Substitutions in a minibinder against a CinA C-terminal domain-containing protein

The target was a bacterial CinA C-terminal domain-containing protein.

Target sequence: MPDAFESFLVEAQTHQTEIVVDHLRADCAGLSISLVDLGTQGLLSYWFSYYLPHQLMATVTIHHPSVLIRPLGVPAKLIQTHGCASACVAEHMARQARRLHATQLGVALGDYNDDQRCFYLGVSYATITEALPVPSPKKPDSPSLDTVLAGATLLHYYMQRVRSRHASL

Starting binder: GEEERRKQIEKDLKELKAALKITEDEVERMEEENIEEPSQLAEIASGIAWILIKDLEEDGADPEEVAELKEKHKRLYKALFDR

Predicted structure:
């Protein structure tokens, strides 16, 4: 029988959206979600709106980093210090989404980080705020469903662990 | 408690080594076949390795072992994505 971890990776590789959706729905059961989509220019927002309509309370699609400051409340000095594509800014966007929309979970996909070869996915839940790398060898020429699926898969893996760890510890 | 923490650490180390094996095999394949971009499986495995390393550090796993695996992850990450 294949290891559960190996089975998970094979399922993710097949790009079976319905499997990832079922997992995320279970991981996020009973949670309200706010989302910020900078990195995929609205594609992640659409994906969540379509597949998780009962959990998603609000989404903000950002097309230019200047709107991080005013509508979302990300401090200008944070962006100046770390860059808009940094883990720190992704974390802050997720925290602000959660605060502004009064949800239990905040998720934010940052801009492509050329130095780190990833998009940072910010996650804010309970007392935790973290950024997960969603690796990508290059900035896609256009928003990519592959990025959305990789981000969703990593979010599932992370949320399963966070909820399990809180339940145990 | 402590026994559950030890079991979780052992599981996490096993999964981290598996994720690193996946990325290592992909680096070899990319070199042998002169491929510029890694498979999505390797991309996801690399992200999972990042998550596991952070959790192992928080859970107080053996710092020497975690540091070795973290360094291996850094090398493989560069080999996958800095071409």
């Amino acid at each position: 029988m294949p290891d559960a971890f190996e089975s998970f990776l094979v399922e993710a590789q097949t790009h079976q959206t319905e499997i990832v959706v079922d997992h995320l729905r279970a991981d996020c059961a009973g949670l309200s979600i706010s989302l910020v989509d900078l990195g995929t220019q609205g594609l992640l927002s659409y994906w969540f709106s379509y597949y998780l309509p009962h959990q998603l309370m609000a989404t903000v699609t950002i097309h230019h980093p200047s709107v991080l400051i005013r509508p979302l409340g990300v401090p200008a000095k944070l962006i100046q210090t770390h860059g808009c594509a940094s883990a720190c800014v992704a974390e802050h966007m997720a925290r602000q989404a959660r605060r502004l929309h009064a949800t239990q979970l905040g998720v934010a996909l940052g801009d492509y980080n050329d130095d780190q070869r990833c998009f940072y996915l910010g996650v804010s839940y309970a007392t935790i705020t973290e950024a997960l790398p969603v690796p990508s060898p290059k900035k896609p020429d256009s928003p990519s469903l592959d990025t959305v699926l990789a981000g969703a898969t990593l979010l599932h893996y992370y949320m399963q662990r966070v909820r399990s760890r809180h339940a145990s510890l | 408690g402590e026994e559950e923490r030890r079991k979780q650490i052992e599981k996490d180390l096993k999964e981290l080594k598996a994720a690193l094996k996946i990325t290592e095999d992909e680096v070899e394949r990319m070199e042998e076949e002169n491929i510029e971009e890694p498979s999505q499986l390797a991309e996801i495995a690399s992200g999972i390795a990042w998550i596991l390393i952070k959790d192992l550090e928080e859970d107080g796993a053996d710092p020497e072992e975690v540091a070795e695996l973290k360094e291996k992850h850094k090398r493989l990450y560069k080999a996958l994505f800095d071409r």

All structures and outcomes here were computed, not measured.

The first variant combined L41T and I48W in the binder's second helix. Leu41 had touched target Leu9 and Gln13, and Ile48 target Phe5, Phe8 and Tyr157. The pair ranked far worse than the starting template. Thr41 added hydrogen bonds to target Gln13 and Trp48 reached target Leu154, Tyr158 and Arg161, but binder Glu15 lost its hydrogen bond to target Tyr157. The bulky indole may have displaced its neighbors, though neither substitution was tested alone.

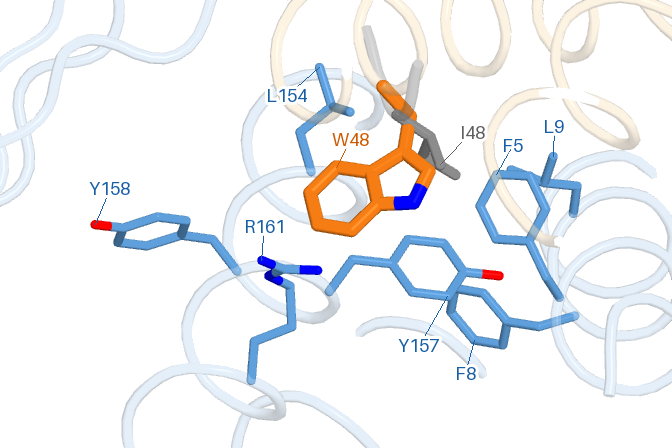
I48W, with the old side chain gray, the new one orange, and target residues including Phe5 and Tyr157 blue. These views use one predicted model apiece and draw its polar contacts as dashes; only those that persist from model to model count as bonds in the text.

E15Y and L52M came next. Glu15, in the first helix, had touched target Phe5 and hydrogen-bonded to target Tyr157, against which binder Leu52 also rested. The predicted loss was large. The binder could not be placed reliably, so no contacts explained it.

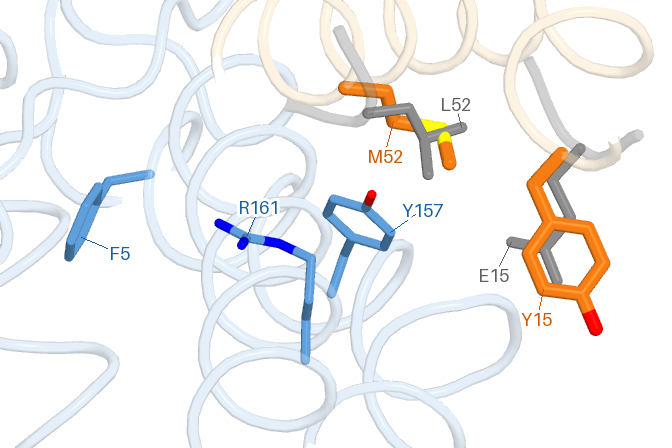
E15Y and L52M with target Phe5, Tyr157 and Arg161.

Q40N shortened a second-helix residue that hydrogen-bonded to target His15 and the backbone of target Asp146. It was predicted to be harmless, and the template stayed. Asn40 held only the histidine, suggesting that the backbone bond mattered little.

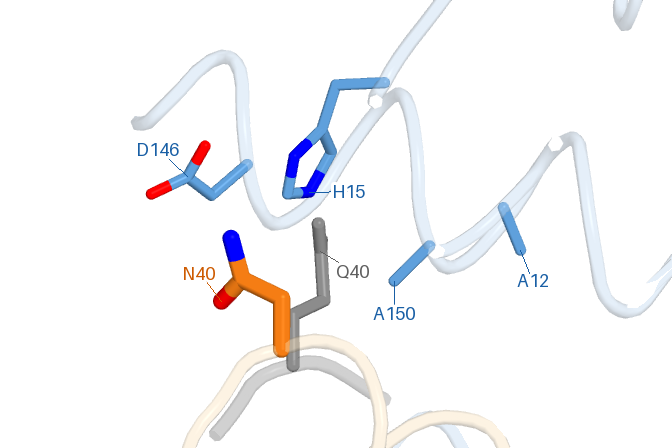
Q40N near target His15 and Asp146.

I44F and I48V changed two second-helix isoleucines, the first lying on target Ala150 and Thr153, the other on target Phe5, Phe8 and Tyr157. This variant ranked far worse. Phe44 met target Leu9, Thr153 and Leu154, Val48 traded target Phe8 for Leu9, and binder Gln40 lost both hydrogen bonds. The ring was perhaps too big for the space by the target's alanine.

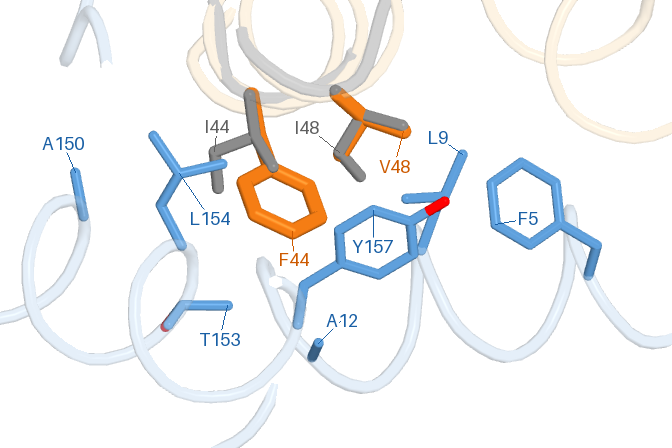
I44F and I48V among target Phe5, Leu9, Ala150, Thr153 and Tyr157.

E43Q removed the charge from a second-helix residue that only grazed target Pro135 and Pro137. The result was a predicted gain, and this became the template. Gln43 settled against Pro137, although binder Gln40 lost its hydrogen bond to target His15. A neutral amide probably cost less than a carboxylate to shield from water beside a proline ring.

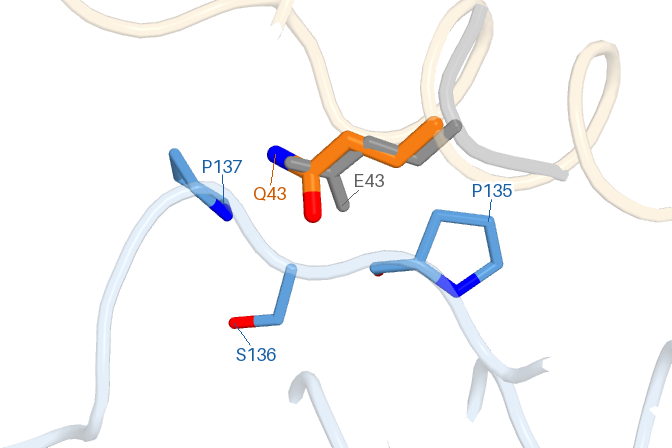
E43Q beside target Pro135, Ser136 and Pro137.

I51V trimmed a second-helix side chain nestled against target Tyr157 and Tyr158. It ranked worse. Val51 only brushed target Leu132, Pro133 and Tyr158, so isoleucine's extra carbon was likely needed to reach the tyrosines.

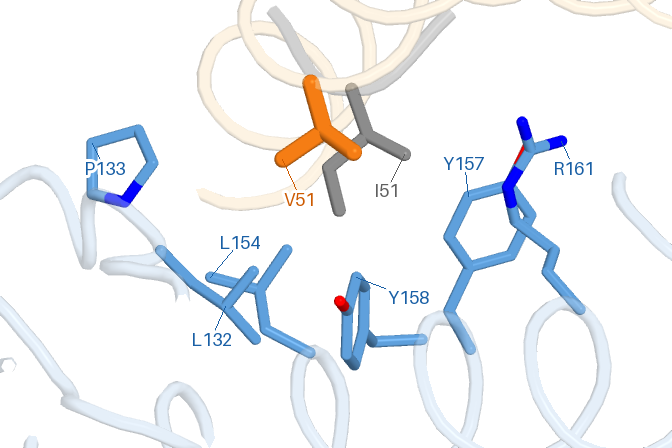
I51V with target Leu132, Pro133, Tyr157 and Tyr158.

Q43M and S46F were made together in the second helix, where Gln43 lay on target Pro137 and Ser46 skimmed target Pro135. The combination was expected to hurt. Met43 covered both prolines and Phe46 met Pro135, but binder Trp50 lost target Leu132 and binder Ile51 lost target Tyr157. Extra nonpolar contact at the prolines apparently came at the expense of packing farther along the helix.

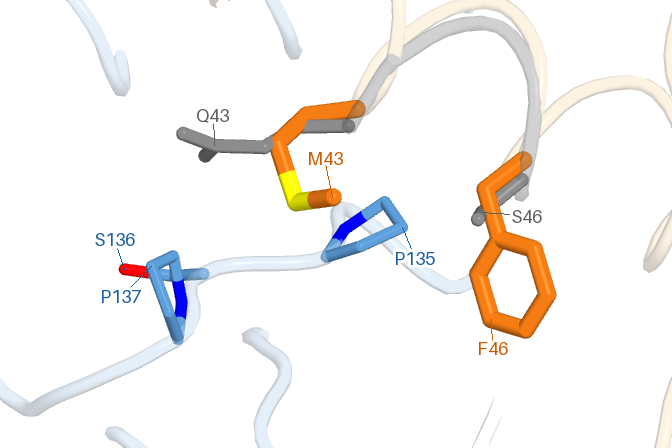
Q43M and S46F along target Pro135, Ser136 and Pro137.

E58R reversed a second-helix charge that paired with target Arg165 but sat near the like-charged target Glu130. The ranking hardly moved, and the template was kept. Arg58 bridged to Glu130 while facing Arg165, seemingly exchanging one attraction and one repulsion for their opposites.

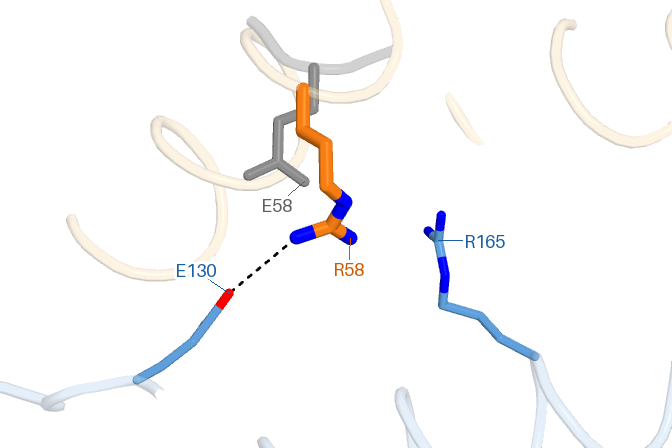
E58R with target Glu130 and Arg165.

S46F was then tried alone, replacing the serine at the edge of target Pro135. It brought a large predicted loss. Phe46 scarcely reached the proline, binder Trp50 and Ile51 again lost target Leu132 and Tyr157, and binder Glu58 lost its salt bridge to target Arg165. The ring probably shifted the helix while offering little in return.

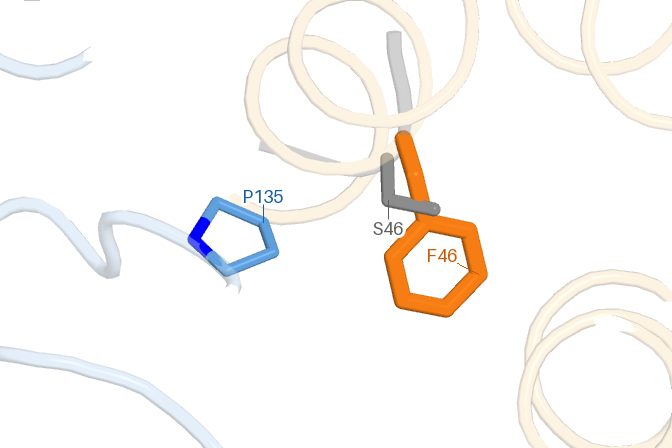
S46F beside target Pro135.

D12E was paired with I48V. Asp12, in the first helix, had formed a salt bridge with target Arg161, and Ile48 touched target Phe5 and Tyr157. The pair was predicted to be harmless but was not carried forward. Glu12 reached both target Arg161 and Arg165, and Val48 kept both aromatic partners. Valine's acceptability here pointed toward Phe44 as the trouble in the earlier pairing, unless Glu12 was masking a cost.

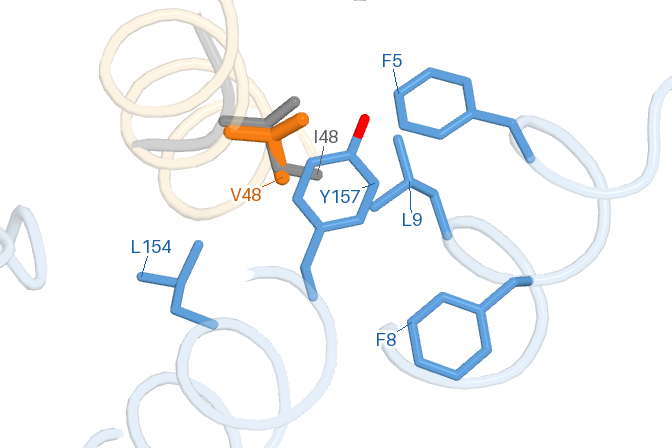
I48V near target Phe5, Phe8 and Tyr157.

L52V shrank another second-helix neighbor of target Tyr157. It ranked about level with the template, which stayed. Val52 still touched the tyrosine and binder Glu15 gained a salt bridge to target Arg161, so leucine's length seemed dispensable.

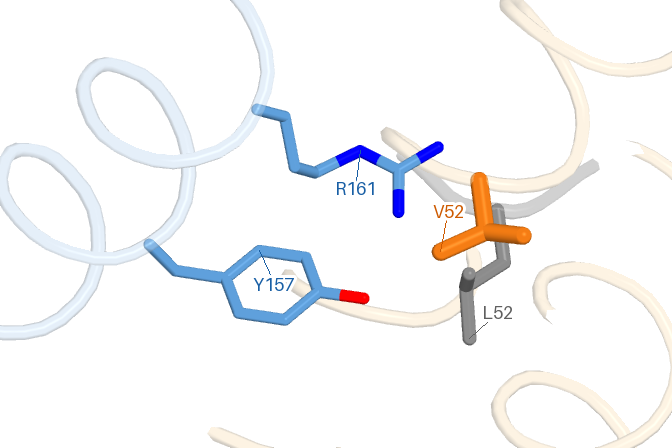
L52V with target Tyr157 and Arg161.

E15F and A18V altered two first-helix residues resting on target Phe5, with Glu15 also hydrogen-bonded to target Tyr157. Together they were predicted to be very harmful. Phe15 lay across target Phe5, Glu6 and Leu9 without that bond, Val18 merely grazed target Glu6, and binder Asp55 lost its salt bridge to target Arg165. Losing the carboxylate could explain both this result and the one with E15Y, though each came with a second substitution.

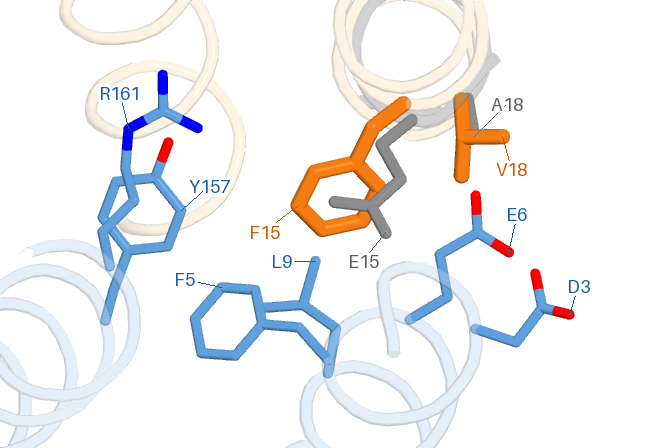
E15F and A18V near target Phe5, Glu6, Leu9 and Tyr157.

I44L moved the branch point of the side chain lying on target Ala150 and Thr153. It ranked worse. Leu44 kept Ala150 and reached target Phe8, Ala12 and Leu154, but left Thr153. Since the two residues are similarly hydrophobic, shape was the likely difference.

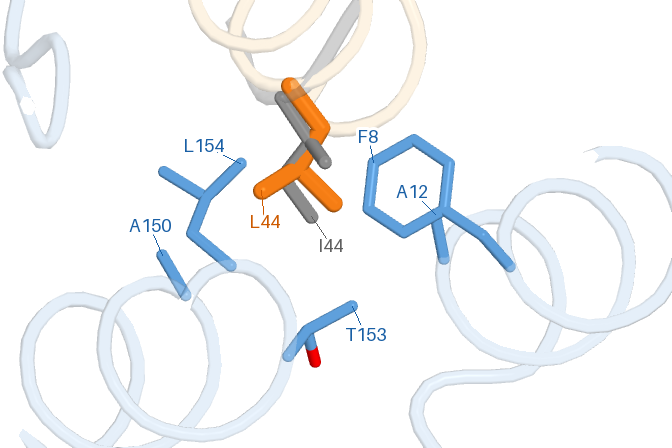
I44L among target Phe8, Ala12, Ala150, Thr153 and Leu154.

I48K was combined with E58R. Ile48 had touched target Phe5 and Tyr157, and Glu58 sat between target Glu130 and Arg165. The pair was predicted to be helpful and became the template. Lys48 kept only Tyr157, Arg58 bridged to Glu130, and binder Glu15 gained a salt bridge to target Arg161, while binder Lys54 and Asp59 lost theirs. Because E58R alone had changed little, the gain likely came from Lys48 or from the combination. Lysine can lay its carbon chain on a ring while leaving its charge in water.

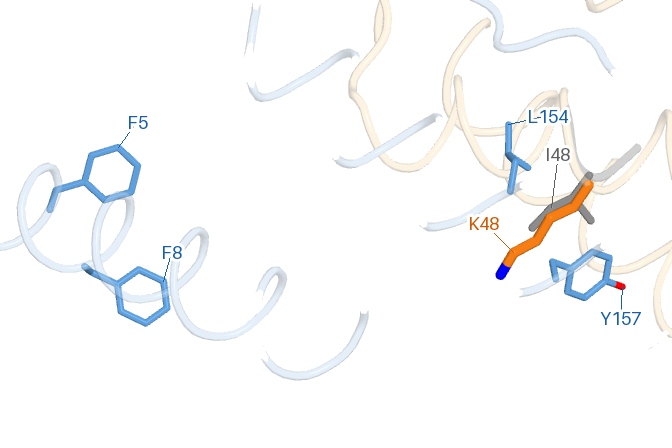
I48K with target Phe5, Phe8, Leu154 and Tyr157.

S46Q lengthened the serine bordering target Pro135. No real change was predicted, and the template stood. Gln46 remained at the fringe of the proline, suggesting that a flexible polar residue fitted here without contributing.

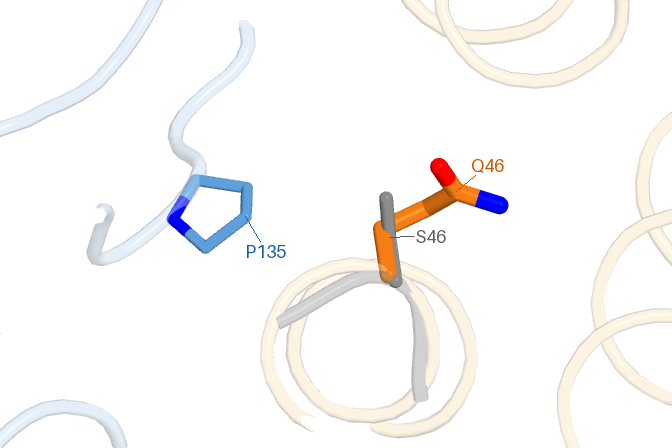
S46Q beside target Pro135.

I44F was also tried with D55N. Ile44 lay on target Ala150 and Thr153, and Asp55, in the same helix, bridged to target Arg161 and Arg165. The variant ranked far worse and gave no dependable model of the complex. Crowding by the ring and loss of the charge were both plausible causes, but could not be separated.

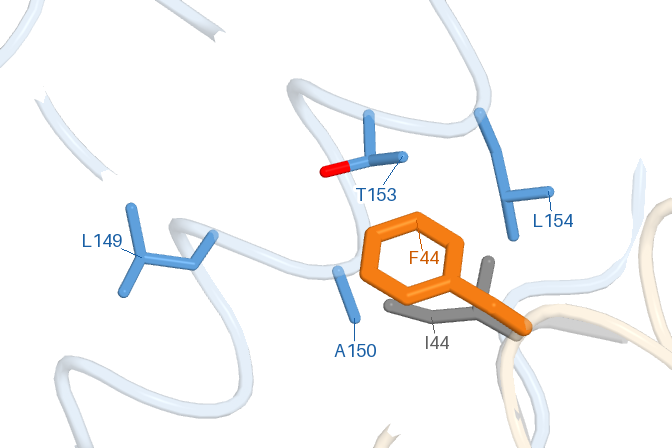
I44F laid onto the template's pose, with target Leu149, Ala150, Thr153 and Leu154.

The best design carried E43Q, I48K and E58R. It ranked far better than the start, with a confidently predicted interface.

Final binder: GEEERRKQIEKDLKELKAALKITEDEVERMEEENIEEPSQLAQIASGKAWILIKDLERDGADPEEVAELKEKHKRLYKALFDR

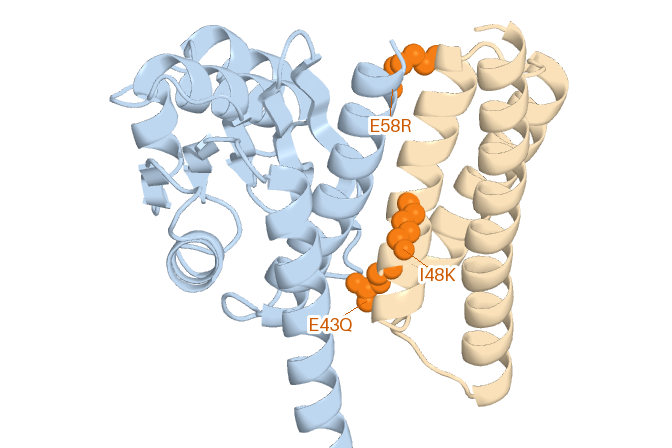
The final complex, with the target pale blue, the binder pale orange and the substituted side chains as orange spheres.

Overall, the predictions favored a closely fitted second helix in the binder: Ile44 on target Ala150 and Thr153, Ile51 on target Tyr157 and Tyr158, neutral Gln43 on target Pro137, and Lys48, accompanied by Arg58, on target Tyr157. The best model also kept acidic binder residues at 12, 15 and 55 facing target Arg161, with Asp55 reaching target Arg165 too. Binder Trp50, Tyr77 and Phe81 covered the target's proline-rich stretch from Leu132 to Pro137, though none was varied. Binder positions 40 and 52 tolerated shorter side chains. The predictions disfavored valine at 51, leucine at 44, and every variant that put an aromatic ring at 15, 44, 46 or 48, although only at 46 was the ring tested alone.